The target is orotate phosphoribosyltransferase from Thermogladius, an enzyme of pyrimidine biosynthesis. Its site is a largely nonpolar helical surface, bordered by strands and charged loops.

Target sequence: MAVEEVVLGLYRAGLVRFGEFKLSSGVLSPFYIDLRSLPSHPGLYRVVVEEMARVASSIDHDVVMGVESSGIIHAASLSCLTGKPVGYVRKRGKDHGLRKRVEGVVNGKRVLVVDDVSTTGSSILDAVEALRVEGAVVEDALVIIDRGEGAGRLLGEHGVRLHRVLDARAVFRILEAKGLLENGVSARIREYYVERGFEPPI

Starting design, a 77-residue minibinder: MKKKKSLEEAKKELREMIEKQLEEAEKADKDDLSDLMIKGHKEIFEYIKEFGNNDELKWEFIPYMFGKFQNIFEEKS

Co-folded model of the target and the binder:
């Protein structure tokens, strides 16, 4: 099963880790997801991109747009498999008048927005709004991992369906079933989500 | 009939293209890296497309290029 292969690969590559990770708020997180080095694992990355393409095959779109910076890589890789044009949306910044937000031809086109990991969905929504200002039709976004921290609801409220290769439920259930979660980690994961007001993925 | 490029010749040319892209990226401002990454991707993708859209070239060189660009981005951060 491709989902299981991806989860195990991400774990073995150290891109999904468990432990105690202190957030800037002082809250301890029981897990850490960092996909920045995913392309450095070409066999795993191929499986991930092939799964993205499988998901994208059911999504009507004319162009793929990555959220800067990490989303650009994944949007471009997806473009290689689908043949669709690719561009990206710059982060919001103070460099007004020197750089536009949207790079690529999007006016009147149906856009699939791509990013690596969704948390709240606010960065994806910001990109969607920039694209809509440029005349794009944006109804779909695709991430590699959806953390289950409200992104789907936020985006849905703004007319955007969030798609994913993986969600937090798949990640944690597979690792738990394989005996790869140390004692107490599952309880800390449940507590983390409940305390933040979300349905626990396990 | 024109001589067709071998797979090994294509690999050599792709490596040279990517090395030139990375040399430019190393010298560039961090704010220009996204544009350079997309430009580099489009050049590599077009080359592979014209070489018959070969899967071996795609999966040898595209992740390699992106991995290298990501390292440069992190170094400039």
């Amino acid at each position: 099963m491709a989902v299981e292969e991806v989860v195990l690969g991400l774990y073995r590559a150290g891109l999904v880790r468990f432990g105690e990770f202190k957030l800037s708020s002082g809250v301890l997180s029981p897990f850490y997801i960092d996909l920045r080095s995913l392309p450095s694992h070409p066999g795993l990355y191929r499986v991930v991109v092939e799964e993205m393409a499988r998901v994208a095959s059911s999504i009507d779109h004319d162009v793929v747009m990555g959220v800067e910076s990490s989303g650009i890589i994944h949007a471009a890789s997806l473009s290689c498999l689908t043949g669709k044009p690719v561009g990206y949306v710059r982060k919001r910044g103070k460099d007004h008048g020197l750089r536009k937000r949207v790079e690529g031809v999007v006016n009147g086109k149906r856009v699939l927005v791509v990013d690596d990991v969704s948390t709240t969905g606010s960065s994806i929504l910001d990109a969607v709004e920039a694209l809509r200002v440029e005349g794009a039709v944006v109804e779909d976004a695709l991430v590699i991992i959806d953390r289950g921290e409200g992104a789907g609801r936020l985006l849905g409220e703004h007319g955007v369906r969030l798609h994913r290769v993986l969600d937090a439920r798949a990640v944690f259930r597979i690792l738990e079933a394989k005996g790869l979660l140390e004692n107490g980690v599952s309880a800390r994961i449940r507590e983390y989500y409940v305390e933040r007001g979300f349905e626990p993925p396990i | 009939m024109k001589k067709k490029k071998s797979l090994e010749e294509a690999k050599k040319e792709l490596r040279e293209m990517i090395e030139k892209q990375l040399e430019e990226a190393e010298k560039a401002d961090k704010d220009d890296l996204s544009d350079l990454m997309i430009k580099g991707h489009k050049e590599i993708f077009e080359y592979i497309k014209e070489f018959g859209n070969n899967d071996e070239l795609k999966w040898e060189f595209i992740p390699y290029m992106f991995g290298k660009f990501q390292n440069i981005f992190e170094e400039k951060s």

Target Ile72, Ile73, Ala76 and Cys80 form the middle of the site, with Val86, Tyr88, Arg90 and Arg99 to one side and Pro39, Ser40 and Arg46 to the other. The binder meets them with its second and third helices. All structures and binding outcomes here come from computation, and none from experiment. Each design is made from the baseline, the best design so far, and judged against it.

Design 1 makes the swap I62W in helix 3, where Ile62 rests against target Cys80. It is predicted to be neutral, and the baseline stays. Tryptophan meets the same cysteine, while binder Phe66 loses target Pro39. The position seems to have room for a large ring but little to offer it.

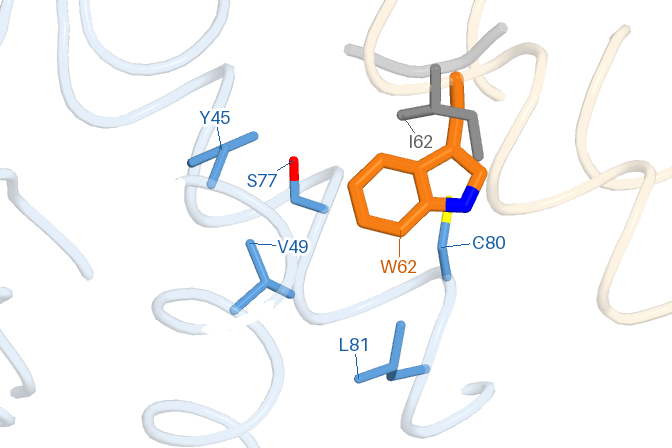
I62W near target Cys80 and Leu81, with the old side chain gray, the new one orange and target residues blue. Throughout, dashed lines are the polar contacts of just the one model drawn; the description keeps to bonds found in a majority of the models.

Design 2 combines K42E, D55Q and F66V. Lys42 in helix 2 grazes target Val86. In helix 3, Asp55 forms a salt bridge with target Arg46, and Phe66 covers target Pro39, Ile73 and Ala76. The set is computed to be strongly unfavorable and is dropped. No reliable bound arrangement emerges. Losing the central ring is a plausible cause, though the charge changes may contribute.

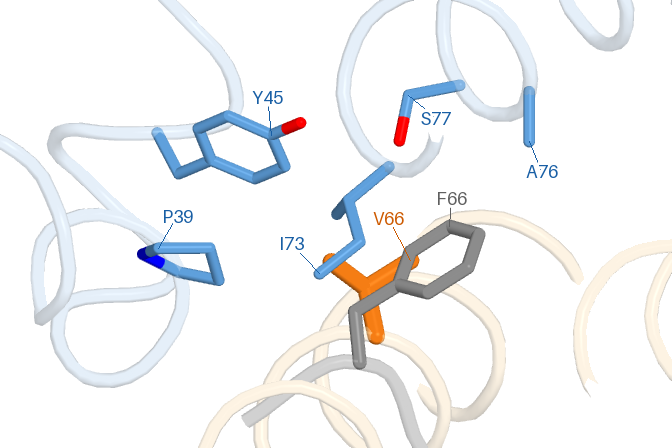
F66V with target Pro39, Ile73 and Ala76.

Design 3 tries W59E in helix 3, where Trp59 lies against target Arg46, Val49 and Leu81. The swap is predicted to be severely deleterious and is discarded. The binder cannot be placed with confidence. Glutamate could in principle pair with the arginine, but it probably cannot replace a broad ring over valine and leucine.

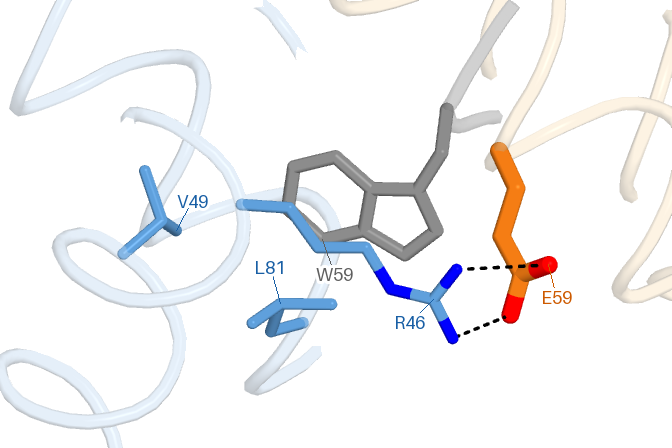
W59E beside target Arg46, Val49 and Leu81.

In design 4, M37W replaces a helix 2 methionine that touches target Ile72 and Ile73. This is computed to be highly unfavorable, so methionine stays. Tryptophan keeps those partners and adds target Ala76, but binder Pro63 loses target Tyr45. The rigid ring may shift the binder where a flexible chain fits easily.

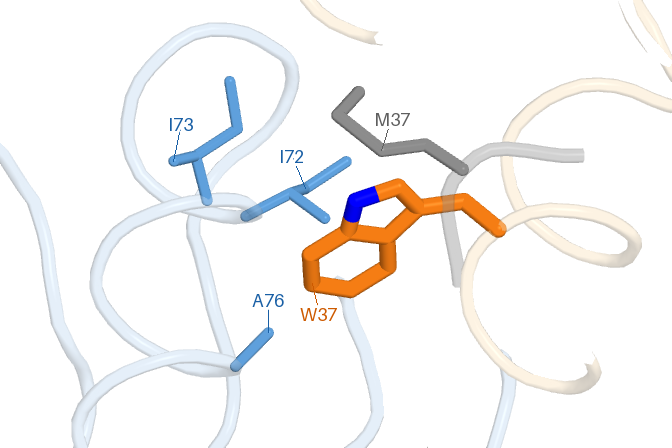
M37W with target Ile72, Ile73 and Ala76.

Design 5 is D35G in helix 2. Asp35 hydrogen-bonds to target Tyr88 and forms salt bridges with target Arg90 and Arg99, close to the like charge of target Glu103. The swap is predicted to be deleterious and is not kept. Glycine offers only a backbone hydrogen bond to Tyr88, and binder Phe66 loses target Pro39. The missing polar side chain and glycine's low helix propensity may both matter.

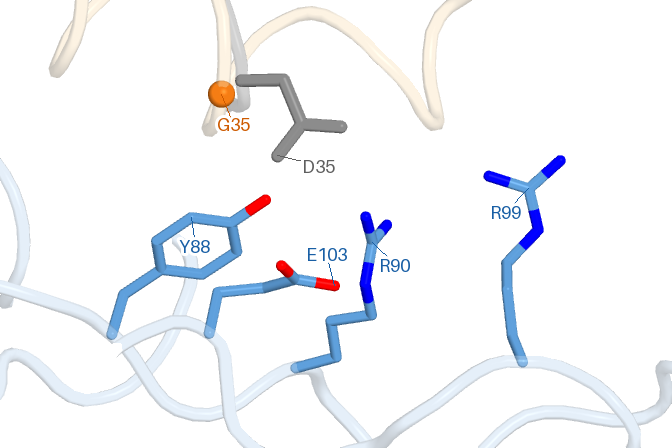
D35G among target Tyr88, Arg90, Arg99 and Glu103.

Design 6 brings together S34H, H41L and P63Y. In helix 2, Ser34 hydrogen-bonds to target Glu68 and touches target Tyr88, while His41 sits on target Ala76 and bonds to its backbone. Pro63 in helix 3 meets target Pro42 and Tyr45. The combination is computed to be very unfavorable and is set aside. It yields no trustworthy pose, so crowding at binder positions 34 and 63 is only a guess.

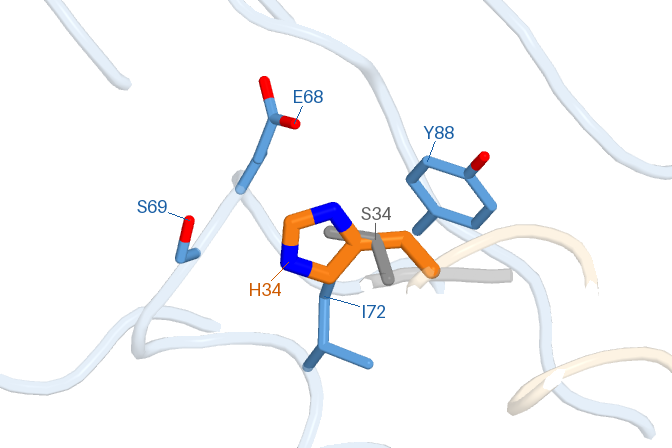
S34H near target Glu68, Ser69 and Tyr88.

Design 7 changes helix 2 with I38T, K42R and F45L. Ile38 contacts target Ile72, Val86 and Tyr88, Lys42 skims Val86, and Phe45 leans on target Cys80. Together the swaps are predicted to be neutral, leaving the baseline unchanged. Threonine only brushes Ile72 and Tyr88, arginine finds no lasting partner, and leucine still reaches Cys80. These positions appear fairly tolerant.

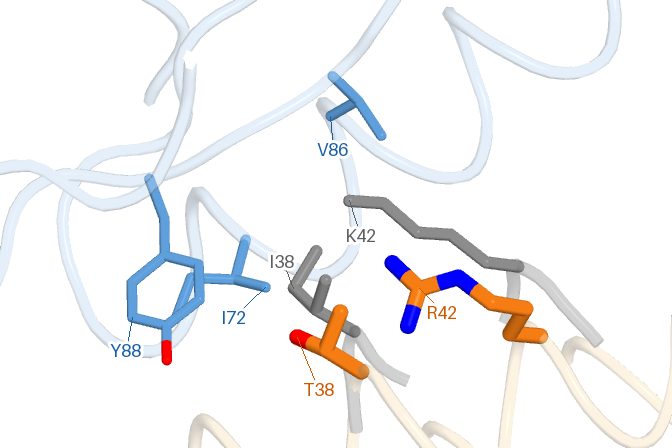
I38T and K42R with target Ile72, Val86 and Tyr88.

Design 8 introduces D31W early in helix 2, where Asp31 makes marginal contact with target Arg99. It is computed to be unfavorable and is dropped. Tryptophan lies against target His96 and Arg99, while binder Phe66 loses target Pro39. Added contact at the rim apparently does not pay, though the contacts leave the reason unclear.

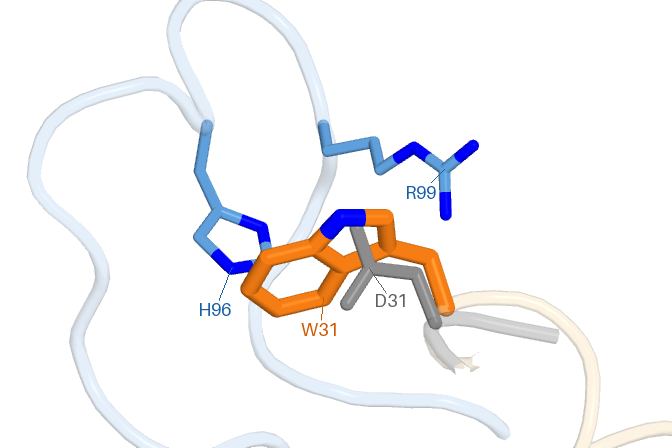
D31W beside target His96 and Arg99.

Design 9 carries K30E, K49R and G67A. Lys30 and Lys49 in helix 2 have no consistent target partners, and Gly67 in helix 3 hardly reaches target Pro39 and Ser40. The set is predicted to be strongly beneficial, and all three swaps enter the baseline. Ala67 now nestles against Pro39 and Ser40, Glu30 grazes target Lys94, and the backbone of binder Asp31 gains a hydrogen bond to target Arg99. The new methyl group may fill a gap and steady the helix, and glutamate may suit the basic loop nearby, but their effects cannot be separated.

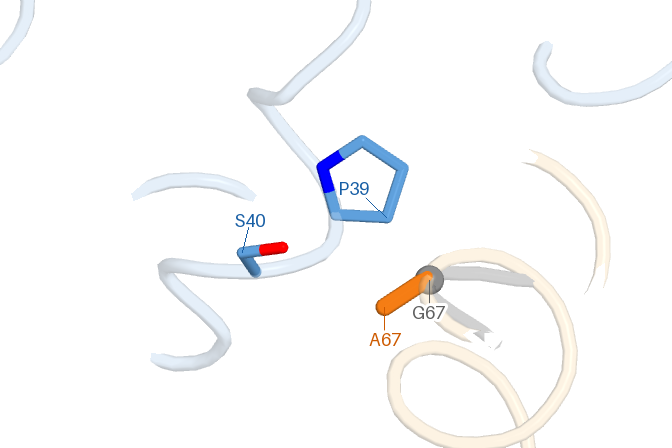
G67A with target Pro39 and Ser40.

Design 10 alters helix 3 with I62Y, A67Y and E74D. Ile62 touches target Cys80, Ala67 meets target Pro39 and Ser40, and Glu74 only skims target Arg36 in this baseline. The result is computed to be sharply unfavorable, and none is kept. Tyr62 retains Cys80 and Asp74 forms a salt bridge with Arg36, but Tyr67 trades Pro39 for target Ser37. Among other shifts, binder His41 loses its bond to target Ala76 and binder Phe66 leaves Pro39. Tyrosine may be too large for position 67.

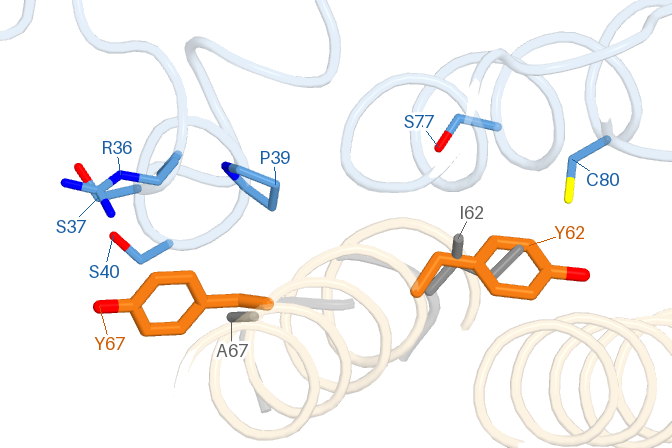
A67Y and I62Y with target Ser37, Pro39, Ser40 and Cys80.

Design 11 makes the single swap H41F, replacing the histidine that touches target Ala76 and hydrogen-bonds to its backbone. This is computed to be favorable and becomes the baseline. Phenylalanine gives up the hydrogen bond but spans target Ala76, Cys80 and Val86. Covering this nonpolar patch seems to be worth more than the polar contact.

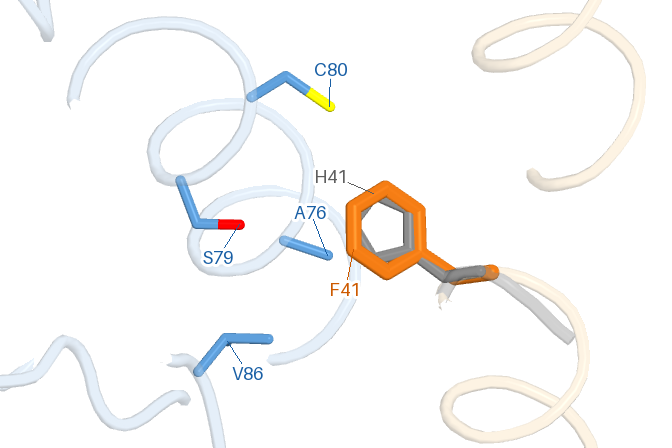
H41F with target Ala76, Cys80 and Val86.

Design 12 combines F45L, D55T and W59F. Phe45 rests on target Cys80, Asp55 pairs with target Arg46, and Trp59 covers target Arg46, Val49 and Leu81. Predicted to be deleterious, the set is discarded. Leu45 and Thr55 scarcely reach their partners, and Phe59 misses Val49. Binder Glu56 picks up a salt bridge to Arg46, but binder Ile38 and Lys42 lose target Val86, and binder Pro63 loses target Pro42. The swaps together probably loosen the packing.

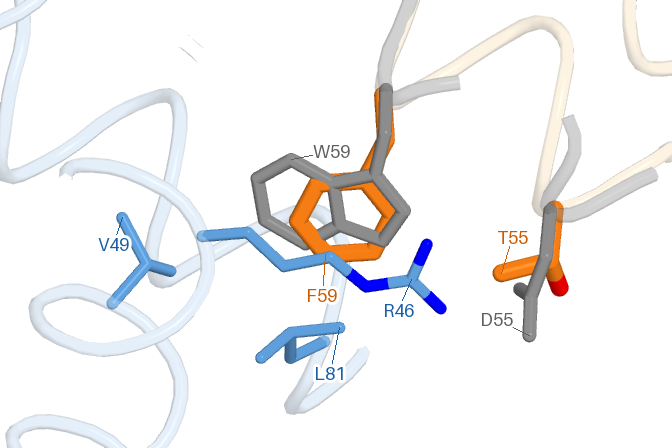
W59F and D55T near target Arg46, Val49 and Leu81.

Design 13 applies D35N to the aspartate that engages target Tyr88, Arg90 and Arg99. The swap is predicted to be neutral, so Asp35 remains. Asparagine loses the salt bridges but hydrogen-bonds to Tyr88 through side chain and backbone. That polar link may matter more than charge, or relief from repulsion by target Glu103 may offset the loss.

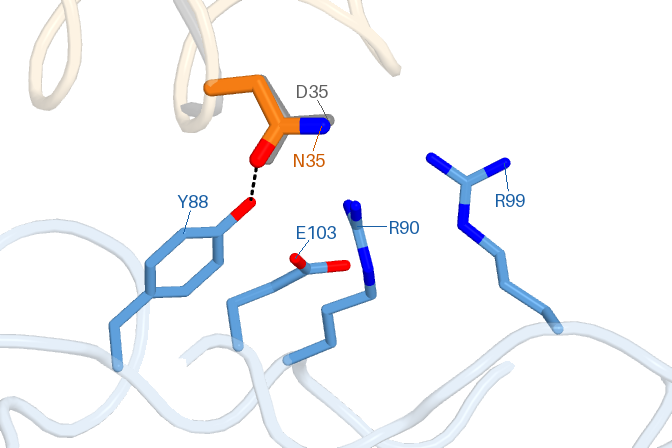
D35N with target Tyr88, Arg90, Arg99 and Glu103.

Design 14 consists of D31E, D55W and F73Y. The Asp31 backbone bonds to target Arg99, Asp55 pairs with target Arg46, and Phe73, late in helix 3, touches target Ser69. The trio is computed to be strongly unfavorable, and the baseline holds. Glu31 and Tyr73 keep the old contacts, while Trp55 lies along Arg46 without a salt bridge. Binder Lys58 and Ile62 gain contact with target Cys80, and binder Pro63 loses target Pro42. Bulk at position 55 may displace helix 3, but no swap is isolated.

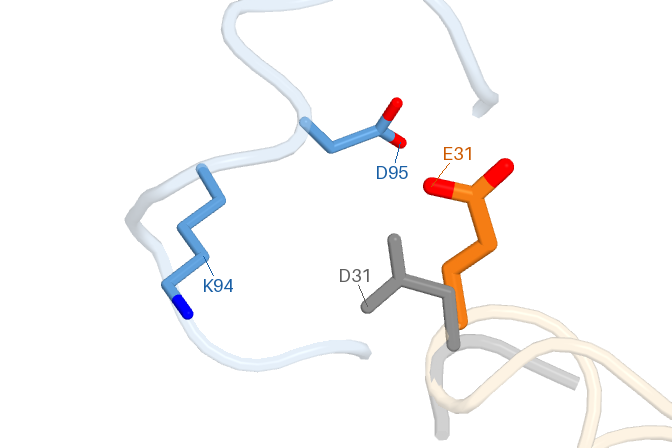
D31E near target Lys94 and Asp95.

In design 15, F41L replaces the ring that spans target Ala76, Cys80 and Val86. It is predicted to be highly deleterious, and Phe41 stays. Leucine contacts target Ile73 and Ala76. Binder Phe45 gains Ala76 and binder Lys58 gains Cys80, but binder Phe66 loses Ala76 and binder Ala67 parts from target Pro39 and Ser40. Hydrophobicity alone seems insufficient: a flat ring, which histidine also has, may help seat both helices.

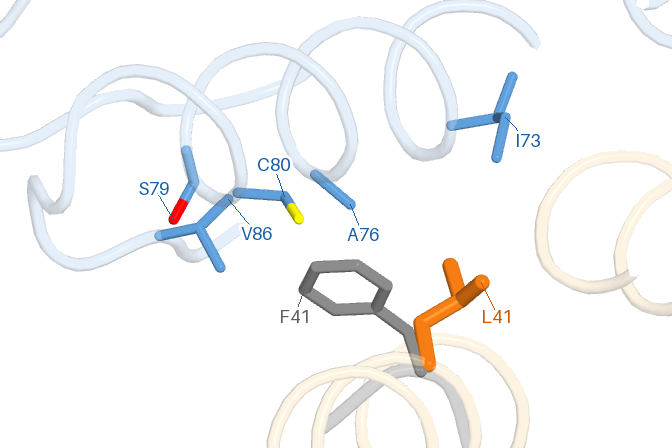
F41L among target Ile73, Ala76, Cys80 and Val86.

Design 16 tries D35I, again at the aspartate linked to target Tyr88, Arg90 and Arg99. The swap is computed to be very unfavorable and is dropped. Isoleucine touches Tyr88 without any polar bond. Binder Asp31 loses its bond to Arg99, and binder Phe41 loses target Cys80 and Val86. Taken with glycine and asparagine, this suggests that the position needs a hydrogen-bonding side chain, and that branched nonpolar bulk adds a further cost.

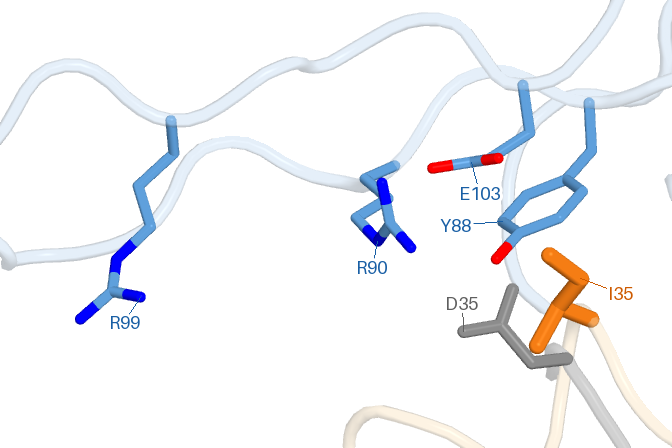
D35I beside target Tyr88, Arg90, Arg99 and Glu103.

Design 17 makes I38Y in helix 2, where Ile38 now contacts target Val86 and Tyr88. It is predicted to be neutral and is not adopted. Tyrosine keeps those partners, reaches target Gly87 and Glu103, and hydrogen-bonds to the Val86 backbone. Binder Ser34 and Lys58 gain hydrogen bonds to target Ser69 and Cys80, respectively, but binder Lys42 loses its bond to Val86 and binder Asp55 its salt bridge to target Arg46. Gains and losses may simply cancel.

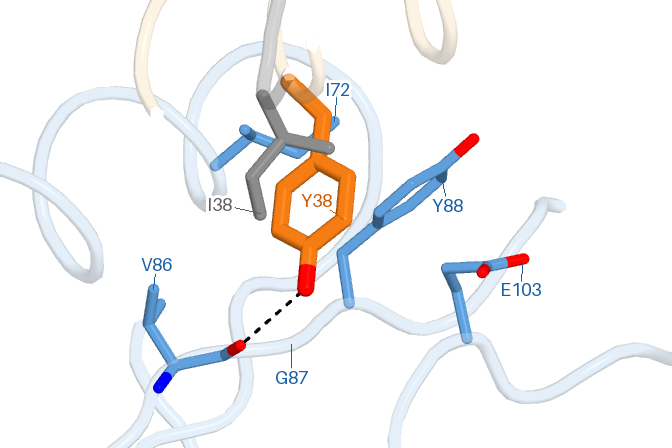
I38Y with target Val86, Gly87, Tyr88 and Glu103.

The best overall is design 11, which carries K30E, H41F, K49R and G67A. Relative to the start, these swaps together are predicted to be strongly beneficial, and the interface is modelled with confidence.

Final sequence: MKKKKSLEEAKKELREMIEKQLEEAEKADEDDLSDLMIKGFKEIFEYIREFGNNDELKWEFIPYMFAKFQNIFEEKS

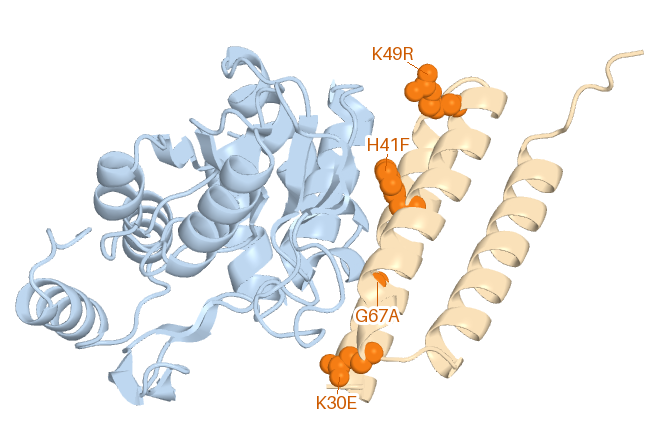
The final complex, with the target pale blue, the binder pale orange and the side chains that differ from the start as orange spheres.

The predictions favor a binder with a closely fitted nonpolar center. Binder position 41 does best with phenylalanine over target Ala76, Cys80 and Val86, and position 37 prefers flexible methionine to tryptophan against target Ile72 and Ile73. On helix 3, Trp59 supplies a broad ring for target Arg46, Val49 and Leu81. Binder Phe66, the small Ala67 beside target Pro39 and Ser40, and the compact Ser34 and Pro63 also belong to the favored pattern, although they are varied only in combinations. At the polar edge, binder position 35 calls for aspartate or asparagine to hydrogen-bond with target Tyr88. Binder Asp55 complements target Arg46, but its separate worth is unresolved.

Binder positions 38 and 62 appear to tolerate change without rewarding it. The predictions argue against tryptophan at binder positions 31 and 37, leucine at 41, glutamate at 59, glycine or isoleucine at 35 and, less certainly, a large ring at 55, 63 or 67. They favor added contact where it leaves the rest of both helices seated on the target.